# Side-chain chemistry at a nanobody interface with a CARDB domain

A protein surface made largely of β-strands poses an awkward chemical problem. Its exposed backbone groups, small side chains and scattered charges are comfortable in water, and a binder must replace that water with partners of suitable shape and polarity. The surface studied here belonged to a CARDB domain-containing protein from Pseudomonadota, possibly as one domain of a longer chain. All structures and binding effects below were estimated by computation and would need to be confirmed by experiment.

Target sequence: MASGRLGTAAPPADTDTTVYTVPADTVATLNVAVVNRGDDAATVRVAVTPDAAPADADWIEYDVVIPAGGGVLERSGIVAGPGERVIVRDDAGTCTYRIHGFEGSA

Starting nanobody sequence: QVQLVQSGGGLVQAGGSLRLSCAASVRGFSIVNLGWYRQAPGKQRELVADITSDGRTNYADSGKGRFTISRDNAKNTVYLQMNRLKPEDTAVYYCHALARGGIFETAWGQGTQVTVSS

Predicted structure:
Amino acid sequence: MASGRLGTAAPPADTDTTVYTVPADTVATLNVAVVNRGDDAATVRVAVTPDAAPADADWIEYDVVIPAGGGVLERSGIVAGPGERVIVRDDAGTCTYRIHGFEGSA
Amino acid sequence: QVQLVQSGGGLVQAGGSLRLSCAASVRGFSIVNLGWYRQAPGKQRELVADITSDGRTNYADSGKGRFTISRDNAKNTVYLQMNRLKPEDTAVYYCHALARGGIFETAWGQGTQVTVSS
């Protein structure tokens, strides 16, 4: 059982990337913090899904514009069950994603 | 830190086969997900397949039925067997890992060119 910082990533541009997978027998309560480190605005996607490729219903943020120069996004209260993934993407490839929260018994 | 070293790839005629390998060099990490992405010229990097530590596989539609992902957990190595290759499979293939030390971290391999000639 873990709490606090659970994961970080800075994926390549336009690439759906798995950055967190809920462990077996675990329910996770998550926050996703995103910052745009780049000089241009970025569009951000976040999905929670059991699959490597999100279905349309799995997206919780879809092409949300985050301004250049340290623009931020945070989504909290994400509850995910065993084997579910957090998948992220930004068109610019300039965003940092931090996953934090806690993992408890399922 | 997780480092990924890829091998395999190269030039092959349409209808042929290739096997890609990716070895993870880890100290203090559990490798949770291993997978393969590809990027053709002028296109976005896209998932091809991934596999969890307990063996659950996912495949993108483009290679489903032709590609098989597998892993050797003792060696922290993932393989992609690509059969019945087509020219549209031409791309740089990247290994990707989601690893957990204290937190989850991602890593990418250096890339391996696969070229399928007609």
């Amino acid at each position: 059982m873990a709490s606090g910082r659970l994961g970080t990533a800075a994926p390549p541009a336009d690439t759906d990337t798995t950055v967190y997978t809920v462990p077996a027998d675990t329910v996770a309560t998550l926050n996703v913090a995103v910052v745009n480190r780049g000089d241009d605005a970025a569009t951000v996607r976040v999905a929670v899904t059991p699959d490597a490729a999100p279905a349309d219903a799995d997206w919780i943020e879809y092409d949300v514009v985050i301004p250049a120069g340290g623009g931020v996004l945070e989504r909290s209260g994400i509850v995910a069950g065993p084997g579910e993934r957090v998948i992220v993407r930004d068109d610019a490839g300039t965003c940092t994603y931090r996953i934090h929260g806690f993992e408890g018994s399922a | 830190q997780v480092q990924l070293v890829q091998s395999g790839g190269g030039l092959v005629q349409a209808g042929g086969s290739l096997r890609l390998s990716c070895a993870a060099s880890v100290r203090g990490f559990s490798i949770v997900n291993l997978g393969w992405y590809r990027q053709a010229p002028g296109k976005q990097r896209e998932l091809v397949a991934d596999i969890t530590s307990d063996g659950r596989t996912n495949y993108a539609d483009s290679g489903k039925g032709r590609f098989t992902i597998s892993r050797d957990n003792a060696k922290n190595t993932v393989y992609l067997q690509m059969n019945r290759l087509k020219p549209e499979d031409t791309a740089v293939y990247y290994c990707h890992a989601l690893a957990r030390g204290g937190i989850f971290e991602t890593a990418w391999g250096q890339g391996t060119q696969v070229t399928v000639s007609s």

Residues are numbered sequentially along each chain, without an antibody numbering scheme. At each step a script mutated the nanobody, and the variant was compared with the reference, meaning the best design up to that point.

## CDR3 and CDR2 along the target strands

The first step combined His96Pro and Phe104Ser in CDR3. His96 had rested against target Thr17, while Phe104 had packed against target Tyr20 and Thr21 and shared backbone hydrogen bonds with target Leu6 and Thr8. The predicted effect on binding was negative. No reliable binding pose emerged. Proline may have distorted the base of the loop, or serine may have been too small, but the two could not be separated.

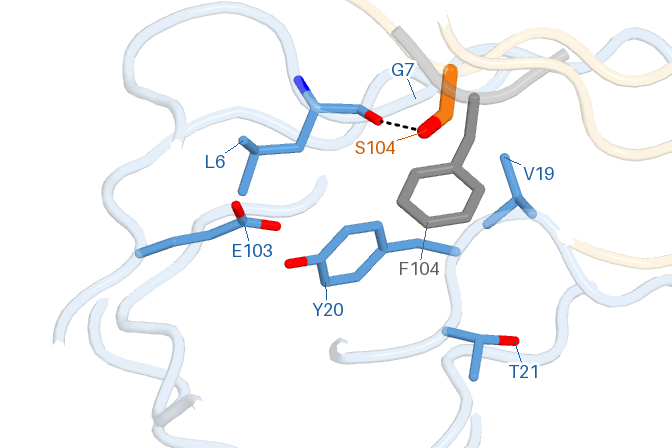
Phe104Ser near target Leu6, Tyr20 and Thr21, with the old side chain gray, the new one orange and target residues blue. Each close-up shows one of several predicted models, with close polar atoms joined by dashes; some don't hold up in repeat predictions, and the text doesn't count them.

The second step paired Asp50Ile in CDR2 with Ile103Leu in CDR3. Asp50 had formed a salt bridge with target Arg85, and Ile103 had lain along target Arg5, Leu6 and Gly7. According to the prediction, the variant bound worse than the reference. Its placement was uncertain. Isoleucine cannot form a salt bridge, although either mutation could have been responsible.

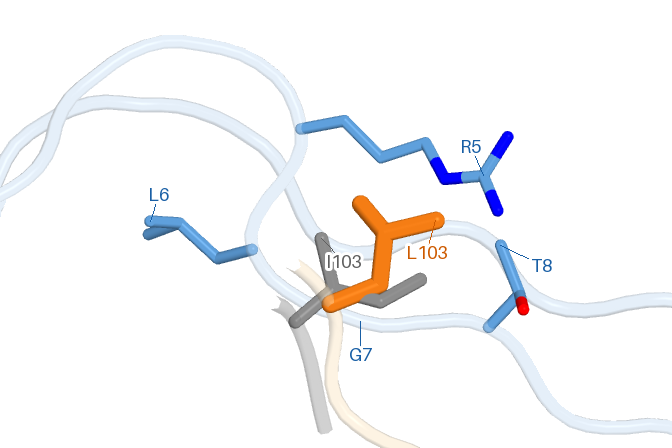
Ile103Leu beside target Arg5 to Thr8, with the variant laid onto the earlier design's pose.

Phe104Thr then replaced, on its own, the ring that met target Tyr20 and Thr21. The modelled complex was likely looser than with the reference. Its geometry remained unresolved. Threonine keeps the same backbone groups, so the likelier shortcoming was a side chain too short to reach those target residues.

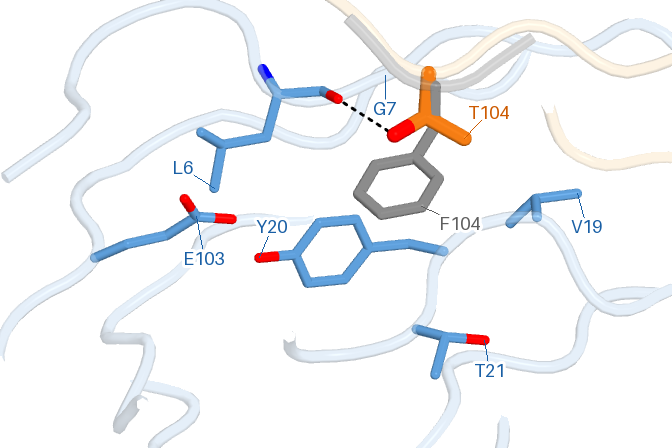
Phe104Thr near target Leu6, Gly7, Tyr20 and Thr21.

Ile103Leu was next tested alone, against target Arg5 to Gly7. Once it was made, the predicted interaction was undermined. No dependable pose was found. Since leucine and isoleucine are isomers, the position appeared sensitive to shape as well as hydrophobicity.

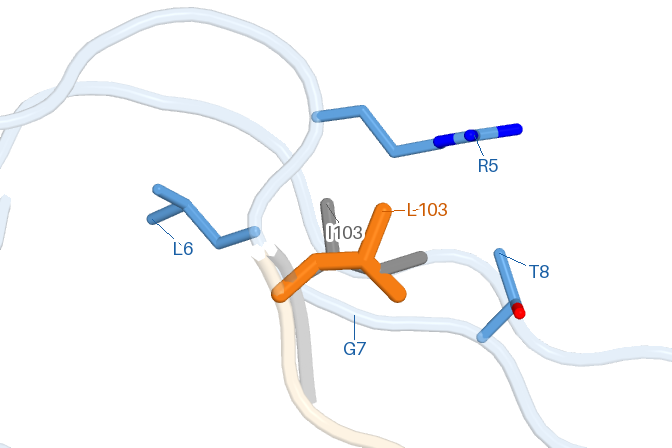
Ile103Leu alongside target Arg5, Leu6, Gly7 and Thr8.

In the fifth step, Arg100Tyr altered the CDR3 residue that had formed a salt bridge with target Glu103. It seemed from the prediction that this variant bound less strongly than the reference. It could not be placed with confidence, plausibly because a neutral ring could not replace the charge pairing.

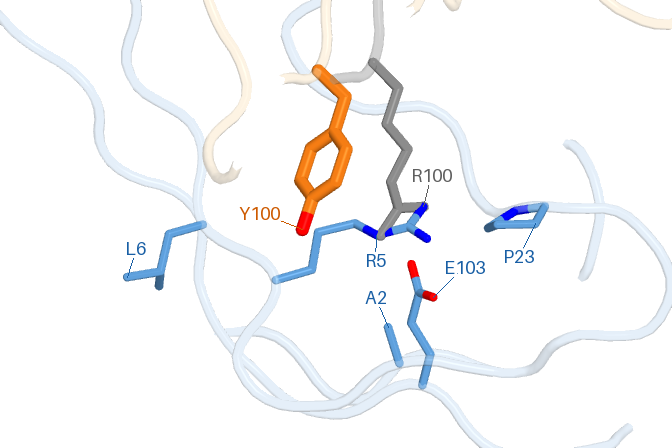
Arg100Tyr near target Ala2, Pro23 and Glu103.

Arg56Thr changed a CDR2 residue that had hydrogen-bonded to the backbone of target Pro50 while lying close to the like charge of target Arg85. Under this mutation, the modelled interface became neither stronger nor weaker. Thr56 made no lasting contact, so the lost bond and the relieved repulsion may have cancelled. Arg56 was retained.

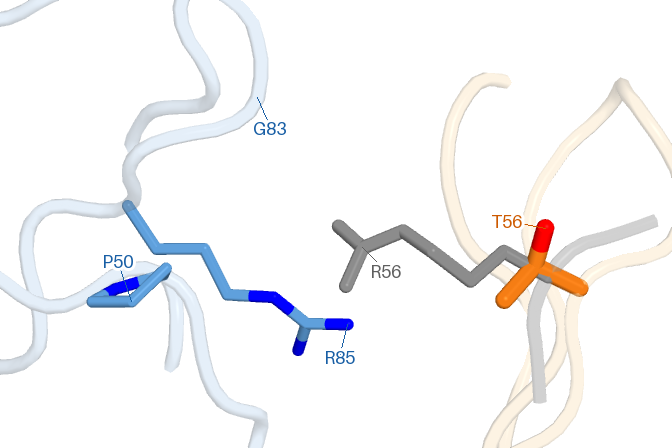
Arg56Thr near target Pro50 and Arg85.

Ile103Glu put a negative charge where the isoleucine had touched target Arg5, Leu6 and Gly7. Its computed effect on binding was negative. No trustworthy pose showed the salt bridge to target Arg5 that might have been imagined, and glutamate may have covered the strand poorly.

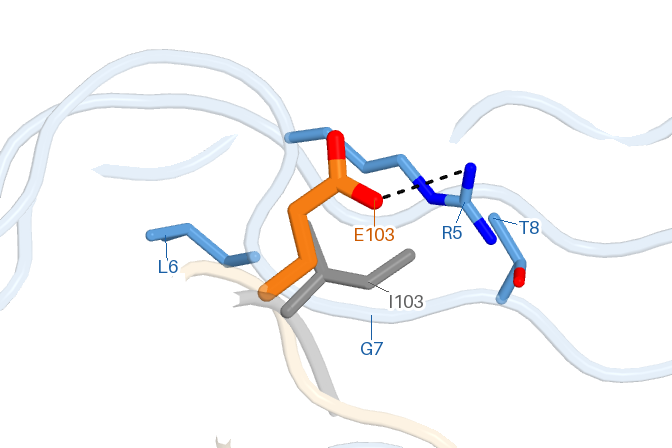
Ile103Glu beside target Arg5 to Thr8.

## CDR1 and neighbouring contacts

The eighth step, Asn33Thr, changed the CDR1 residue that had hydrogen-bonded to target Thr21. The variant was predicted to bind worse than the reference. Its orientation was poorly defined. Threonine can also form hydrogen bonds, but its shorter reach may not have suited this spot.

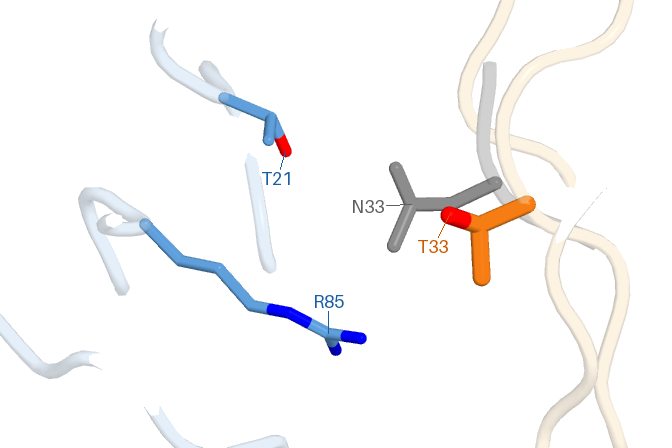
Asn33Thr near target Thr21 and Arg85.

Asn33Asp was then combined with Leu98Asn in CDR3. Asn33 had bonded to target Thr21, and Leu98 had covered target Val19 and Tyr20. The predicted complex was likely looser than with the reference. No convincing arrangement was obtained. Aspartate lacks the amide donor and asparagine gives up nonpolar surface, so either could have mattered.

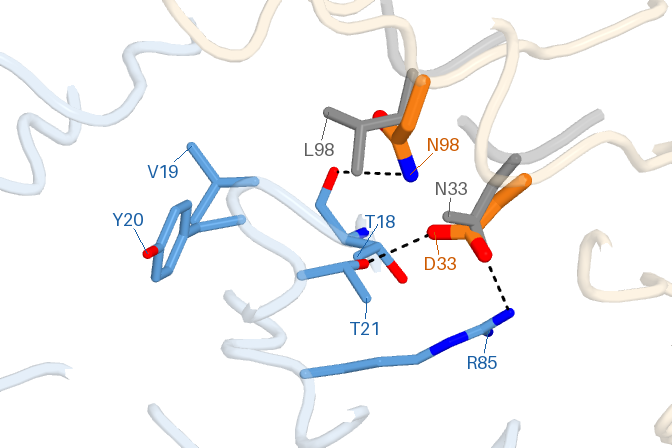
Asn33Asp and Leu98Asn near target Val19, Tyr20, Thr21 and Arg85.

Val32Leu in CDR1 and Asn58Leu in CDR2 followed together, at residues that had touched target Thr21 and Ala52, respectively. With both made, the computed interaction was undermined. The pose was again doubtful, leaving no contacts to explain the result. The starting design remained the reference.

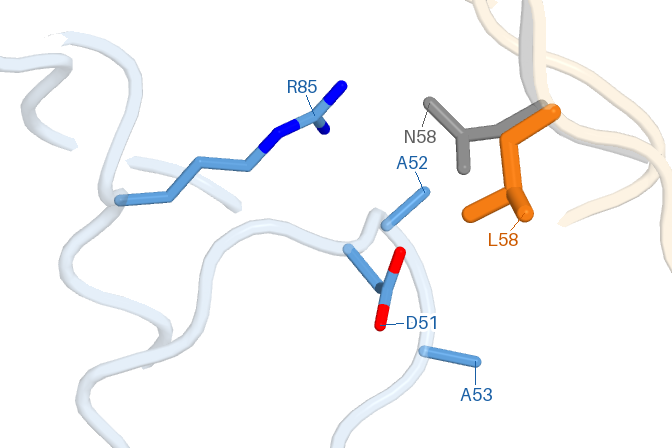
Asn58Leu near target Ala52 and Ala53, with the variant laid onto the earlier design's pose.

## The Arg5 strand and the Ala52 loop of the target

The eleventh step joined Ser53Asp in CDR2 with Ile103Tyr. Ser53 had no persistent target contact, whereas Ile103 had packed along target Arg5 to Gly7. The variant seemed, in the prediction, to bind more strongly than the reference. Tyr103 kept that packing and added a hydrogen bond to target Arg5, while Asp53 stayed out of contact and the nanobody's Val32 and Asn33 lost touch with target Thr21. A broad ring with a polar tip was the more plausible source of the gain, though it was never tested alone. Both mutations entered the reference.

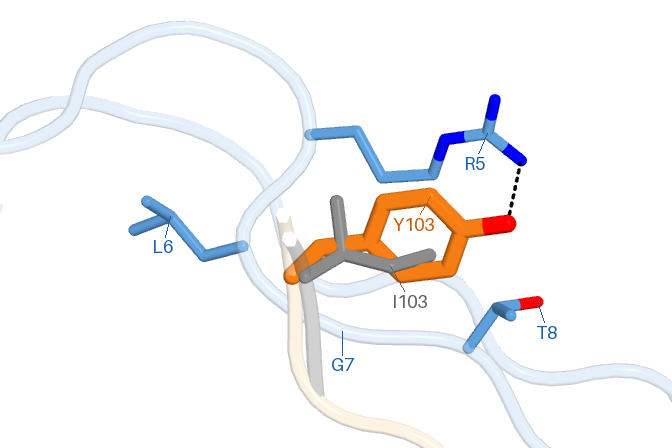
Ile103Tyr against target Arg5, Leu6, Gly7 and Thr8.

Tyr103Ser and Phe104His then replaced adjacent aromatic residues. Tyr103 had bonded to target Arg5 and covered its strand, and Phe104 had paired with the target backbone and touched target Tyr20. Under these mutations, the predicted interface became much weaker. No credible pose remained. Shrinking both side chains probably removed too much packing, although their shares were unknown.

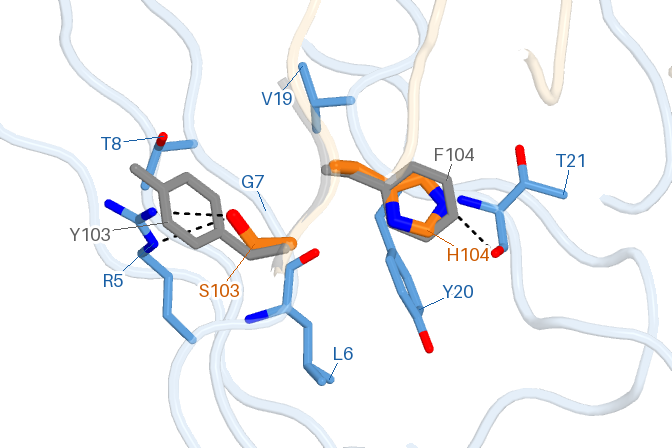
Tyr103Ser and Phe104His near target Arg5 to Thr8 and Val19 to Thr21.

Asn58Tyr enlarged the CDR2 residue that had rested on target Ala52. The predicted effect on binding was strongly positive. Tyr58 spanned target Ala52 and Ala53, the nanobody's Asp50 gained contact with target Ala52, and its Val32 and Asn33 returned to target Thr21. A flat ring may have covered the small alanines well enough to settle the wider interface, something leucine had not achieved alongside Val32Leu. This variant became the reference.

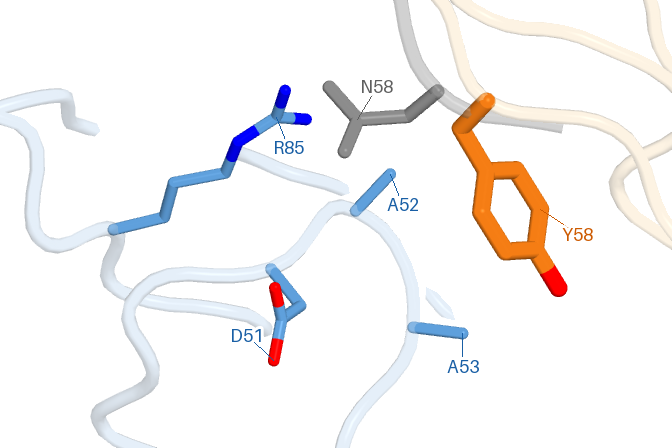
Asn58Tyr near target Asp51, Ala52 and Ala53.

## CDR3 near target Glu103 and Thr21

In the fourteenth step, Arg100Thr replaced the salt-bridge partner of target Glu103. According to the prediction, the variant bound far worse than the reference. Thr100 made no sustained contact, presumably lacking both the length and the charge required.

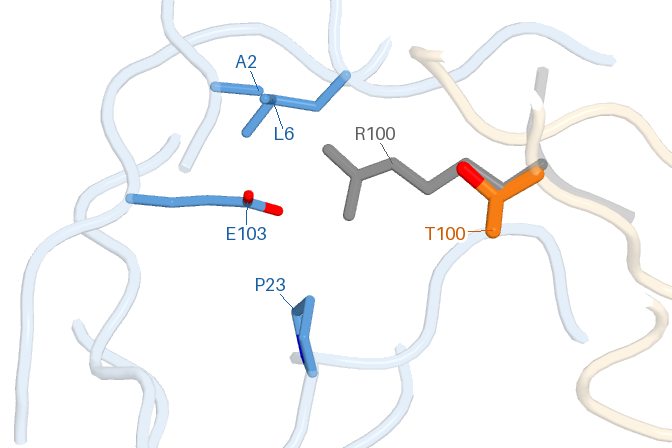
Arg100Thr near target Ala2, Pro23 and Glu103.

Phe104Gln exchanged the ring that lay on target Tyr20 and Thr21, at the position whose backbone bonded to target Leu6 and Thr8. The modelled complex was likely tighter than with the reference. Gln104 preserved the backbone pairing and the packing on target Tyr20, and it hydrogen-bonded to the backbone of target Thr21, although the nanobody's Leu98 lost a contact with target Thr18. Glutamine apparently offered a polar group with a reach and flexibility that serine, threonine and histidine lacked, though those were tried in earlier backgrounds. The mutation was carried forward.

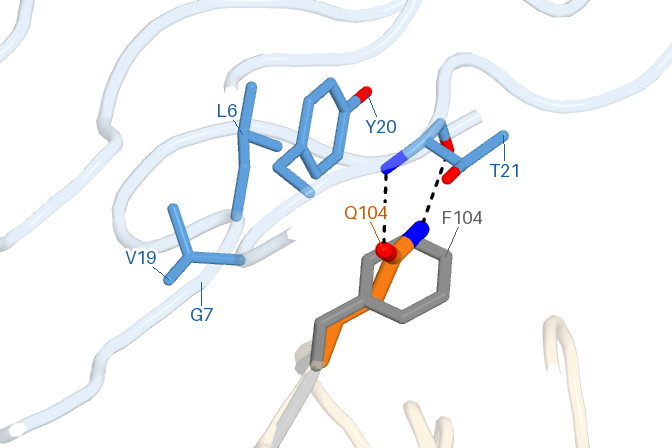
Phe104Gln near target Leu6, Tyr20 and Thr21.

Arg100Gly removed altogether the side chain that paired with target Glu103. Once it was made, the predicted interaction was undermined. Gly100 held no stable contact, and the nanobody's Tyr103 lost its hydrogen bond to target Arg5, suggesting that the arginine also helped to steady the loop. Arg100 was kept.

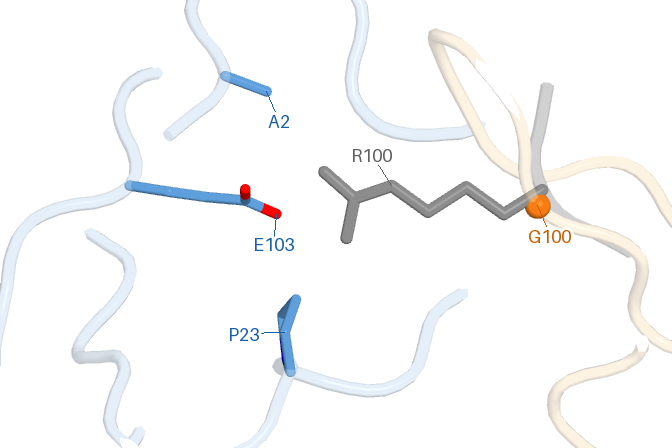
Arg100Gly near target Ala2, Pro23 and Glu103.

## What the target asked of a binder

The best design carried Ser53Asp, Asn58Tyr, Ile103Tyr and Phe104Gln. It was predicted to bind far better than the starting nanobody, with a confidently modelled interface.

Final nanobody sequence: QVQLVQSGGGLVQAGGSLRLSCAASVRGFSIVNLGWYRQAPGKQRELVADITDDGRTYYADSGKGRFTISRDNAKNTVYLQMNRLKPEDTAVYYCHALARGGYQETAWGQGTQVTVSS

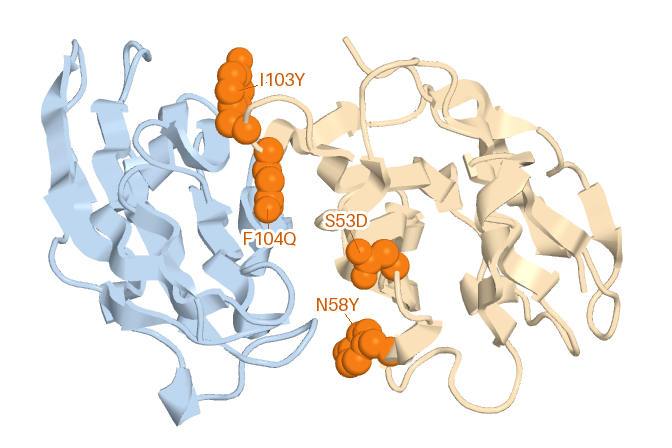
The whole final complex, with the target pale blue, the nanobody pale orange and side chains differing from the start as orange spheres.

In CDR3, the predictions favored arginine at position 100 opposite target Glu103, tyrosine at 103 along the target's Arg5 strand, and glutamine at 104, bonding to the backbone of target Thr21 while keeping the pairing with target Leu6 and Thr8. In CDR2 they favored tyrosine at 58 over the target's two alanines. Position 56 tolerated threonine, and Asp53 had no demonstrated role.

The models also supported keeping the nanobody's Asn33 against target Thr21 and, on evidence from paired mutations only, its Val32, Asp50, His96 and Leu98. Framework residues Tyr37, Gln44, Arg45 and Trp108 met the target between Pro12 and Thr17 but were never varied. The predictions disfavored losing the positive charge at nanobody position 100, placing leucine or glutamate at 103, and using short side chains at 104.